Scientist: How does a small binder fit a surface where greasy side chains lie among charges and hydrogen-bonding groups, which must give up water to accept a partner? That is the problem at this site on a PaREP1 family protein from Thermoprotei.

The target sequence is: MQELPKPWFDIEGYKRTRIKEAEFEANIAEEFVKEGLLRNAAGKAFQAWKALLGAMLVDIRGELLKKYPGKKKLRGRKIVEFADWLIAIIPTSYMEELSLLLGKDVNLVTKLALALHEYQYNGADKDTILSPFRTDDIAKENILILIDEIRSRLKKI

The starting minibinder is: GITIEELIDIAGNYLYGGSMTMEEVLKIIAEFLLEAIDEGEPLEIEVAFEYLRKVVQMDPELKEEAEELYKALKRKDYIKAKELIKRFL

In silico complex, binder last:
Amino acid sequence: MQELPKPWFDIEGYKRTRIKEAEFEANIAEEFVKEGLLRNAAGKAFQAWKALLGAMLVDIRGELLKKYPGKKKLRGRKIVEFADWLIAIIPTSYMEELSLLLGKDVNLVTKLALALHEYQYNGADKDTILSPFRTDDIAKENILILIDEIRSRLKKI
Amino acid sequence: GITIEELIDIAGNYLYGGSMTMEEVLKIIAEFLLEAIDEGEPLEIEVAFEYLRKVVQMDPELKEEAEELYKALKRKDYIKAKELIKRFL
């Protein structure tokens, strides 16, 4: 079993690993766009953004410890800070509120990522019930916007 | 059972070209989901299911079964969810 860094024993390694993951997934997302596999591309772009979100959350660990106090008991009887668990796991249900702590711009990109997450699984929907994109062409443009935003942020790191 | 971080490492390794087969990874995720449901761990259920979706996204038949499971989990029908999870074993 390969052991990857986690915030509770190697937070700087965790951050570096998530940055590398974000770059890797963004490249795969772009390849899927070129192949016309737009739902797969949306999924990879979402994962790239989630990875980058994880890296950014490391930088505000202190704030997270205050807002999300307490411990998380893992299976195998390990106990970690709940905030460190959130940085490591980033449940989809927490992405909206965690991104707010990173600022308005990060929160707006996170909303786009979450919309593309719905598109990954449900595709285009003319009535915008199952996803907010009426057509694949609209979704494609939004996938490219997310990829560009991810890459722009990776250049500044 | 394994921890959620171990599950993430296993599924991540598979998704990025590791040596495990899809069937091996799906069995690990399915067993984790059954245990997480029995223990009443909603965040672990959410996270493990998201990895199940990633693993099967390129298989149309399994993807359809994962969507049926999603609907059961969303409405918290855990009896039905456990029946559906067992199909991945």

Colleague: Every structure and outcome here is a prediction, with no measured affinity behind it. Each trial alters the running best, initially the starting design, and is compared with it.

Scientist: Trial 1 changes E to Y at position 46, in the binder's third helix. The glutamate hydrogen-bonds to the backbone of target T92 and S93, and to the S93 side chain. What happens?

Colleague: The variant is predicted to bind far more weakly, and it has no reliable placement on the target. A compact carboxylate can accept hydrogen bonds from neighbouring donors, an arrangement that bulky tyrosine probably cannot reproduce. E46 stays.

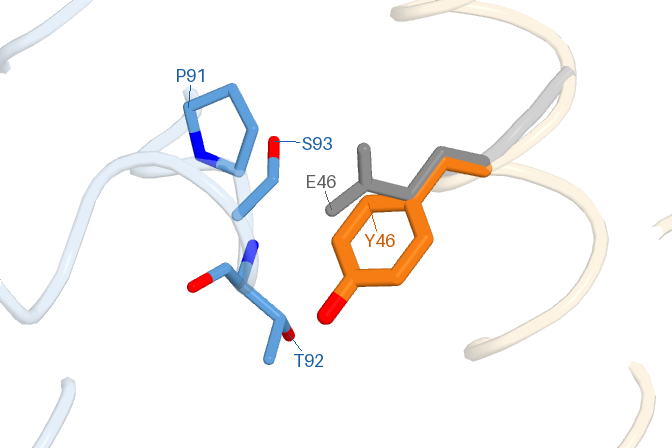
E to Y at position 46, overlaid on the earlier pose, with the old side chain gray, the new one orange and target P91, T92 and S93 blue. Throughout, dashed lines are the polar contacts of just the one model drawn; a bond that most other predictions lack is treated as absent in the text.

Scientist: Trial 2 changes E to F at position 67, in the fourth helix, where the glutamate only grazes target Y121.

Colleague: Predicted binding is about the same. The phenylalanine just brushes target N122, so it seems to bury too little surface to matter. The change is not kept.

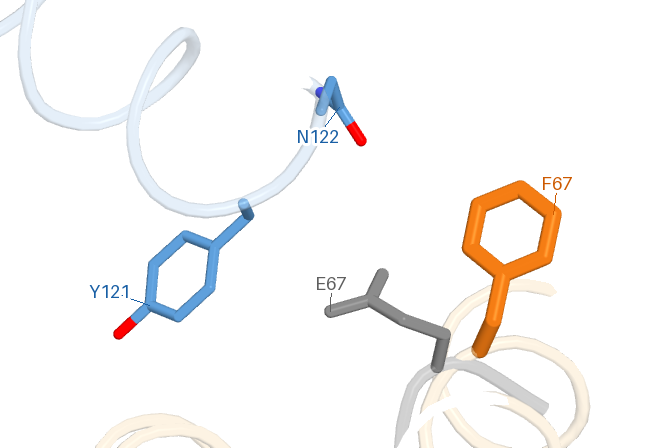
E to F at position 67, beside target Y121 and N122.

Scientist: Trial 3 pairs L to M at position 43 with E to Q at position 50, both in the third helix. The leucine rests against target W85, P91 and Y94, while the glutamate lightly contacts target T92, H117 and Y121.

Colleague: Together they give much weaker predicted binding and are dropped. No dependable pose emerges. Flexible methionine may fit the hydrophobic patch less well, or the lost charge may matter, but this trial cannot separate the two.

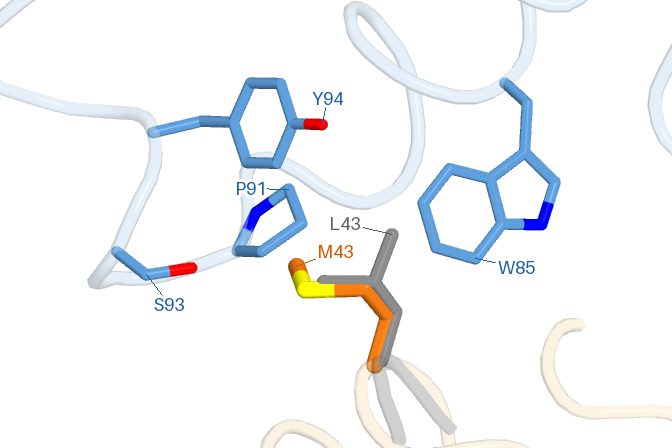
L to M at position 43, superimposed on the earlier pose, with target W85, P91, S93 and Y94.

Scientist: Trial 4 changes D to S at position 59, in a loop, and K to E at position 82, in the fifth helix. Neither original residue has a lasting target contact.

Colleague: This design is predicted to bind more weakly, so it is set aside. Its placement is uncertain, and the contacts do not explain the loss.

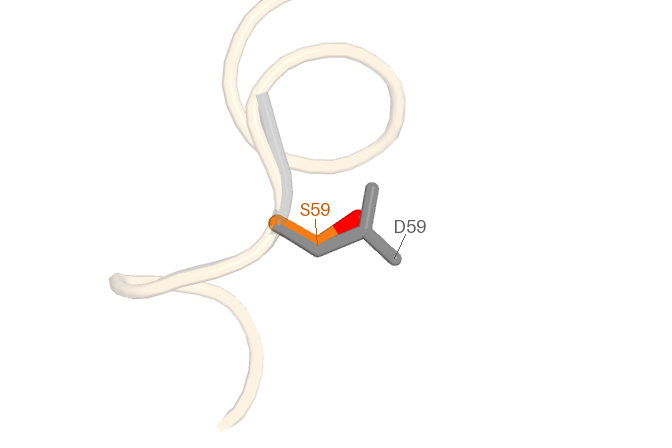
D to S at position 59, overlaid on the earlier pose, with no target residue near enough to draw.

Scientist: Trial 5 combines I to V at position 10, in the first helix, with E to K at position 67. The isoleucine has no consistent target partner, and the glutamate skims target Y121.

Colleague: The pair is predicted to bind about as tightly as the start, which remains the running best. Neither new residue holds a target contact, which may be why even a charge reversal is tolerated.

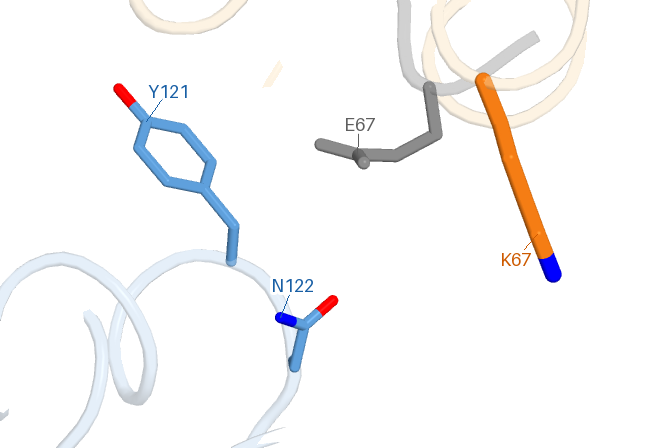
E to K at position 67, with target Y121 and N122.

Scientist: Trial 6 changes L to Y at position 43, replacing the leucine that lies against target W85, P91 and Y94. How does a ring fare?

Colleague: It is predicted to bind far more weakly and is discarded. With no trustworthy pose, I can only infer that tyrosine is too large or the wrong shape for the space.

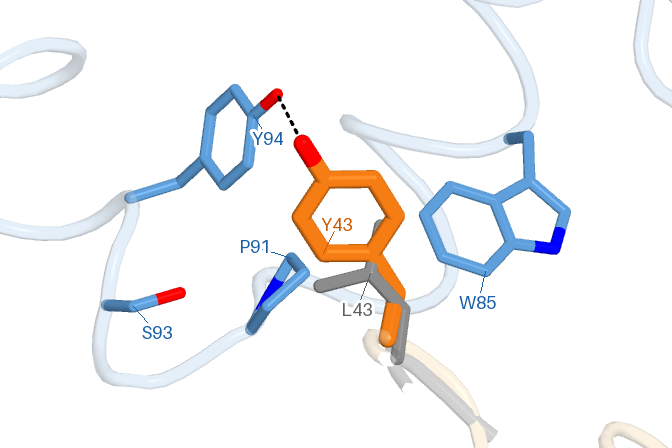
L to Y at position 43, among target W85, P91, S93 and Y94.

Scientist: Trial 7 changes L to E at position 43, against those same target rings.

Colleague: Much weaker binding is predicted, again without a settled pose. Pressing a carboxylate onto a largely nonpolar patch probably costs hydration with little in return. Leucine remains.

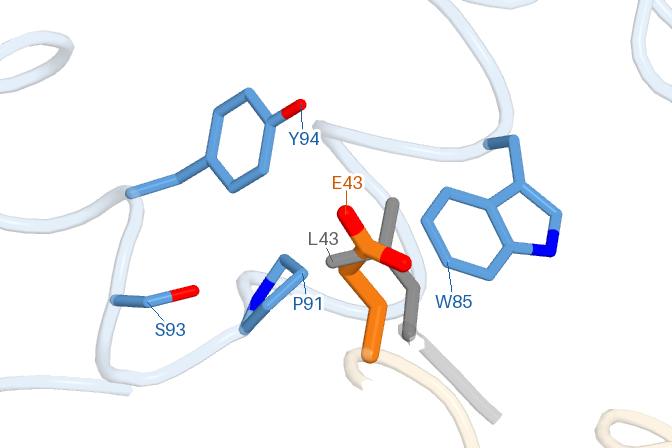
L to E at position 43, facing target W85, P91, S93 and Y94.

Scientist: Trial 8 changes L to G at position 43, removing the side chain from that patch altogether.

Colleague: The variant is predicted to bind more weakly and is not kept, though the drop is smaller than with tyrosine or glutamate. Its pose is also uncertain. Leaving the patch uncovered may cost less than forcing an unsuitable group onto it.

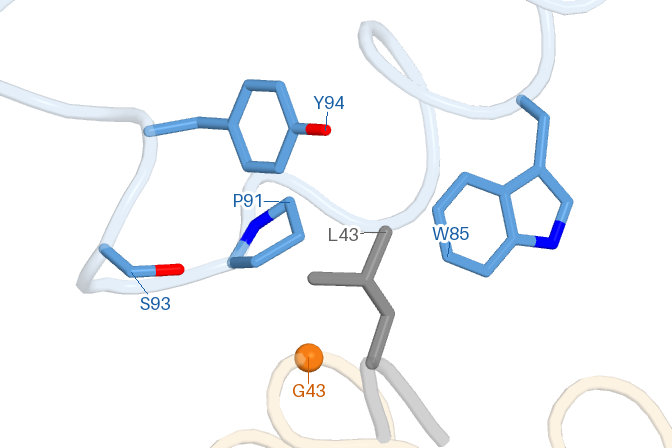
L to G at position 43, with target W85, P91, S93 and Y94.

Scientist: Trial 9 changes R to Y at position 53, in the third helix. The arginine leans on target Y121.

Colleague: This one is predicted to bind far more tightly and becomes the running best. The tyrosine lies against both Q120 and Y121 of the target. Binder F49 also meets Y121, and the salt bridge to target R75 passes from binder E35 to E6. A rigid ring plausibly offers a better packing surface than arginine, and removing a positive charge near target R39 may help.

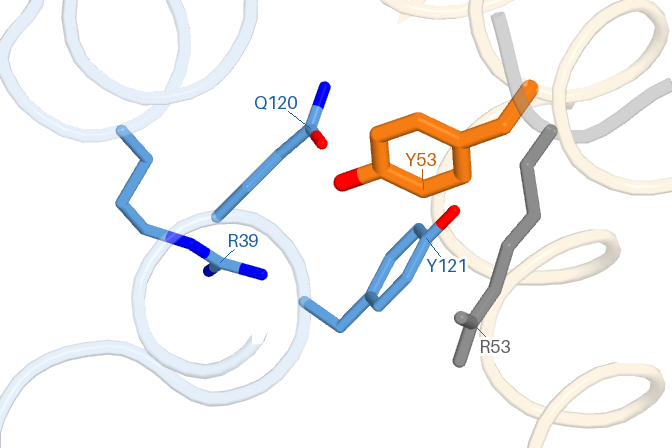
R to Y at position 53, with target R39, Q120 and Y121.

Scientist: Trial 10 changes K to Q at position 54, next door. The lysine lies along target Q47 and hydrogen-bonds to it.

Colleague: With glutamine the design is predicted to bind more tightly, so the running best now carries Y53 and Q54. The new residue stays against target Q47 and hydrogen-bonds to target K44. Binder E50 gains a hydrogen bond to Q47, and binder M58 meets target F32. A neutral amide likely suits the neighbourhood of K44 better than another positive charge.

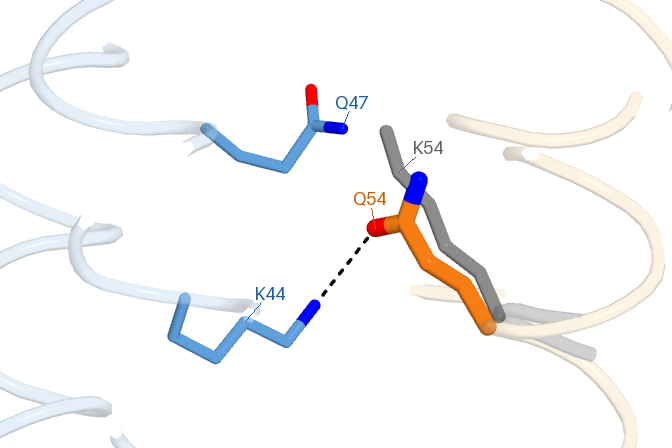
K to Q at position 54, beside target K44 and Q47.

Scientist: Trial 11 changes D to E at position 9, in the first helix, and Y to K at position 70, in the fourth. The aspartate contacts target L4 and forms a salt bridge with target K6. The tyrosine hydrogen-bonds to target E118 and rests on target Y121.

Colleague: The prediction is far weaker binding, and neither change is kept. E9 preserves the aspartate's contacts, while K70 still reaches Y121 but lacks the hydrogen bond. Binder K74 loses its salt bridge to E118, binder E50 loses its bond to target Q47, and target R75 switches from binder E6 to E35. Losing the tyrosine looks the likelier cause, though it is not tested alone.

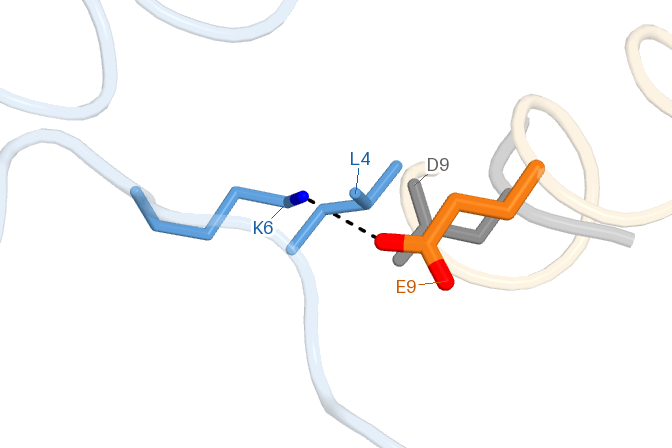
D to E at position 9, with target L4 and K6.

Scientist: Trial 12 changes T to S at position 3, in the opening loop, where threonine sits against target R75.

Colleague: Predicted binding is essentially unchanged, and the running best stands. Serine only grazes R75, which loses its bonds to the binder's G1 backbone and E6 but gains contact with binder F32 and a salt bridge with E35. These exchanges may roughly cancel.

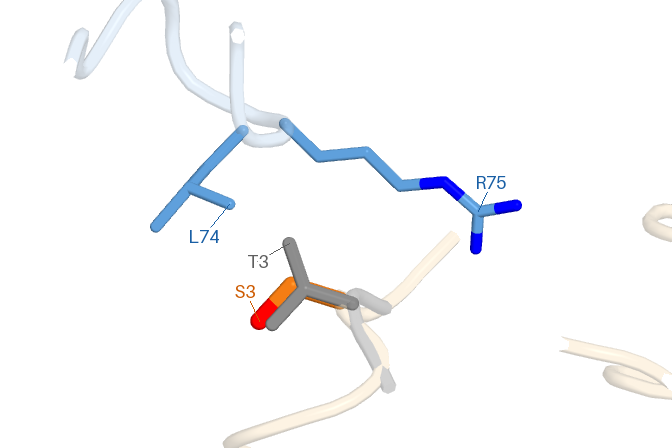
T to S at position 3, near target L74 and R75.

Scientist: Trial 13 changes E to M at position 5, in the first helix. The glutamate lies against target K6, W8 and L74.

Colleague: It is predicted to bind about equally well, so E5 stays. Methionine keeps K6 and W8 and trades L74 for target A88. Binder I4 loses target W85, while target R75 exchanges binder G1 and E6 for E35 and E39. Contacts appear to shift without a net benefit.

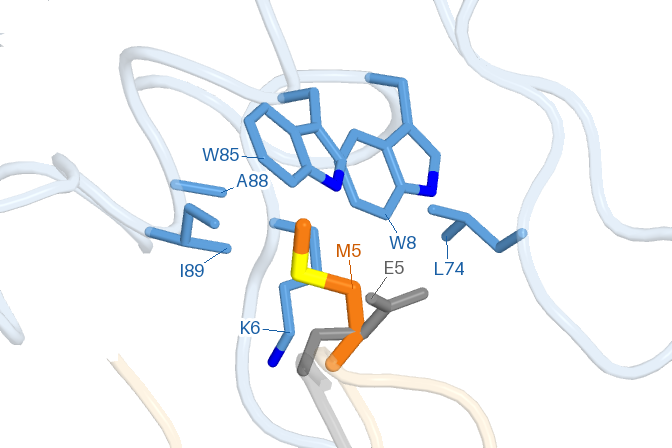
E to M at position 5, with target K6, W8, L74, W85, A88 and I89.

Scientist: Trial 14 changes Y to M at position 16, in the first helix, and E to T at position 46. The tyrosine touches target F24 and hydrogen-bonds to target E25. The glutamate nestles against target T92 and S93, hydrogen-bonding to both.

Colleague: This variant is predicted to bind far more weakly and is dropped. Methionine retains F24 but loses the bond to E25, and threonine scarcely reaches T92. The missing hydrogen bonds are a likely cause, although each change's share is unknown.

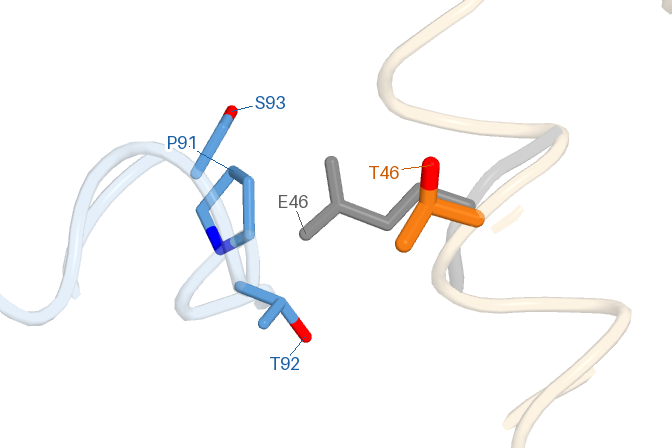
E to T at position 46, beside target P91, T92 and S93.

Scientist: Trial 15 changes E to I at position 50. In the running best, this glutamate hydrogen-bonds to target Q47 and T92, forms a salt bridge with target K50 and rests on target H117.

Colleague: Binding is predicted to be much weaker, so the glutamate is retained. Isoleucine makes only glancing contact with target Q47, K50, T92 and Y121, and binder I4 slips off target W85. A hydrocarbon side chain presumably leaves this polar cluster without a partner.

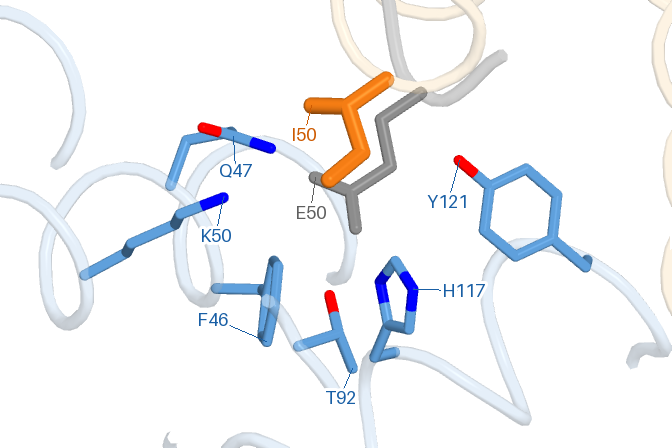
E to I at position 50, among target F46, Q47, K50, T92, H117 and Y121.

Scientist: Trial 16 combines T to S at position 3 with E to W at position 6, in the first helix. Both old residues meet target R75, the threonine by packing and the glutamate by a salt bridge.

Colleague: The combination is predicted to bind more tightly and becomes the running best. S3 hydrogen-bonds to the R75 backbone and binder E35 takes over the salt bridge, while W6 has no persistent target contact. Since serine alone makes little difference, the change at position 6 seems to contribute, by itself or with serine. It may let the binder's opening loop settle differently, but the contacts do not establish that.

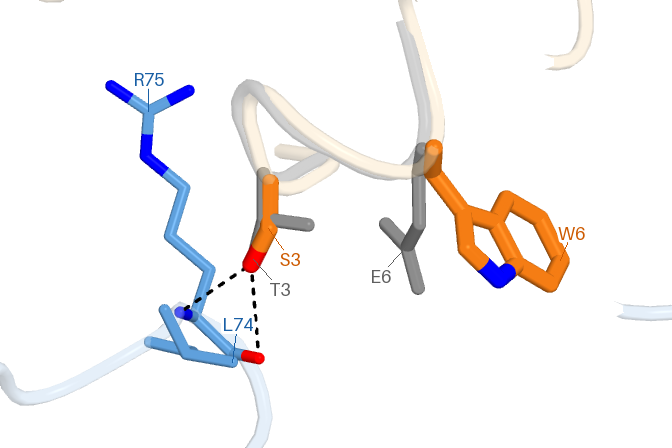
T to S at position 3 and E to W at position 6, with target L74 and R75.

Scientist: Which design comes out best overall?

Colleague: The one from trial 16, carrying S3, W6, Y53 and Q54. It is predicted to bind far more tightly than the start, with a confidently modelled interface.

Its sequence is: GISIEWLIDIAGNYLYGGSMTMEEVLKIIAEFLLEAIDEGEPLEIEVAFEYLYQVVQMDPELKEEAEELYKALKRKDYIKAKELIKRFL

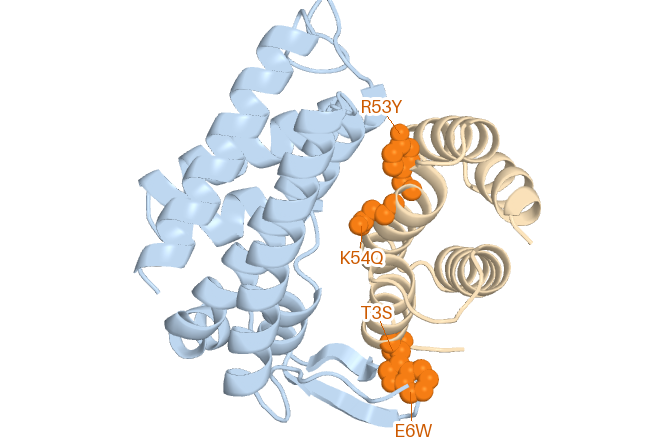
The whole final complex, with the target pale blue, the binder pale orange and side chains that differ from the start as orange spheres.

Scientist: So what does this target want from a binder?

Colleague: The predictions favor an interface carried by the binder's third helix. They prefer leucine at position 43 against target W85, P91 and Y94, glutamate at 46 to hydrogen-bond with target T92 and S93, and glutamate at 50 for target Q47, K50 and T92. Further along, they favor tyrosine at 53 against target R39, Q120 and Y121, and a neutral amide at 54 beside target K44.

Keeping the binder's hydrogen-bonding Y16 and Y70 looks prudent, though that evidence comes from paired changes. S3 with W6 is favored as a combination, while positions 5, 10 and 67 tolerate the replacements tried. The predictions argue against a bulky ring, an acid or a missing side chain at 43, against giving up the carboxylates at 46 and 50, and against positive residues at 53 and 54, where the target presents positive charges of its own.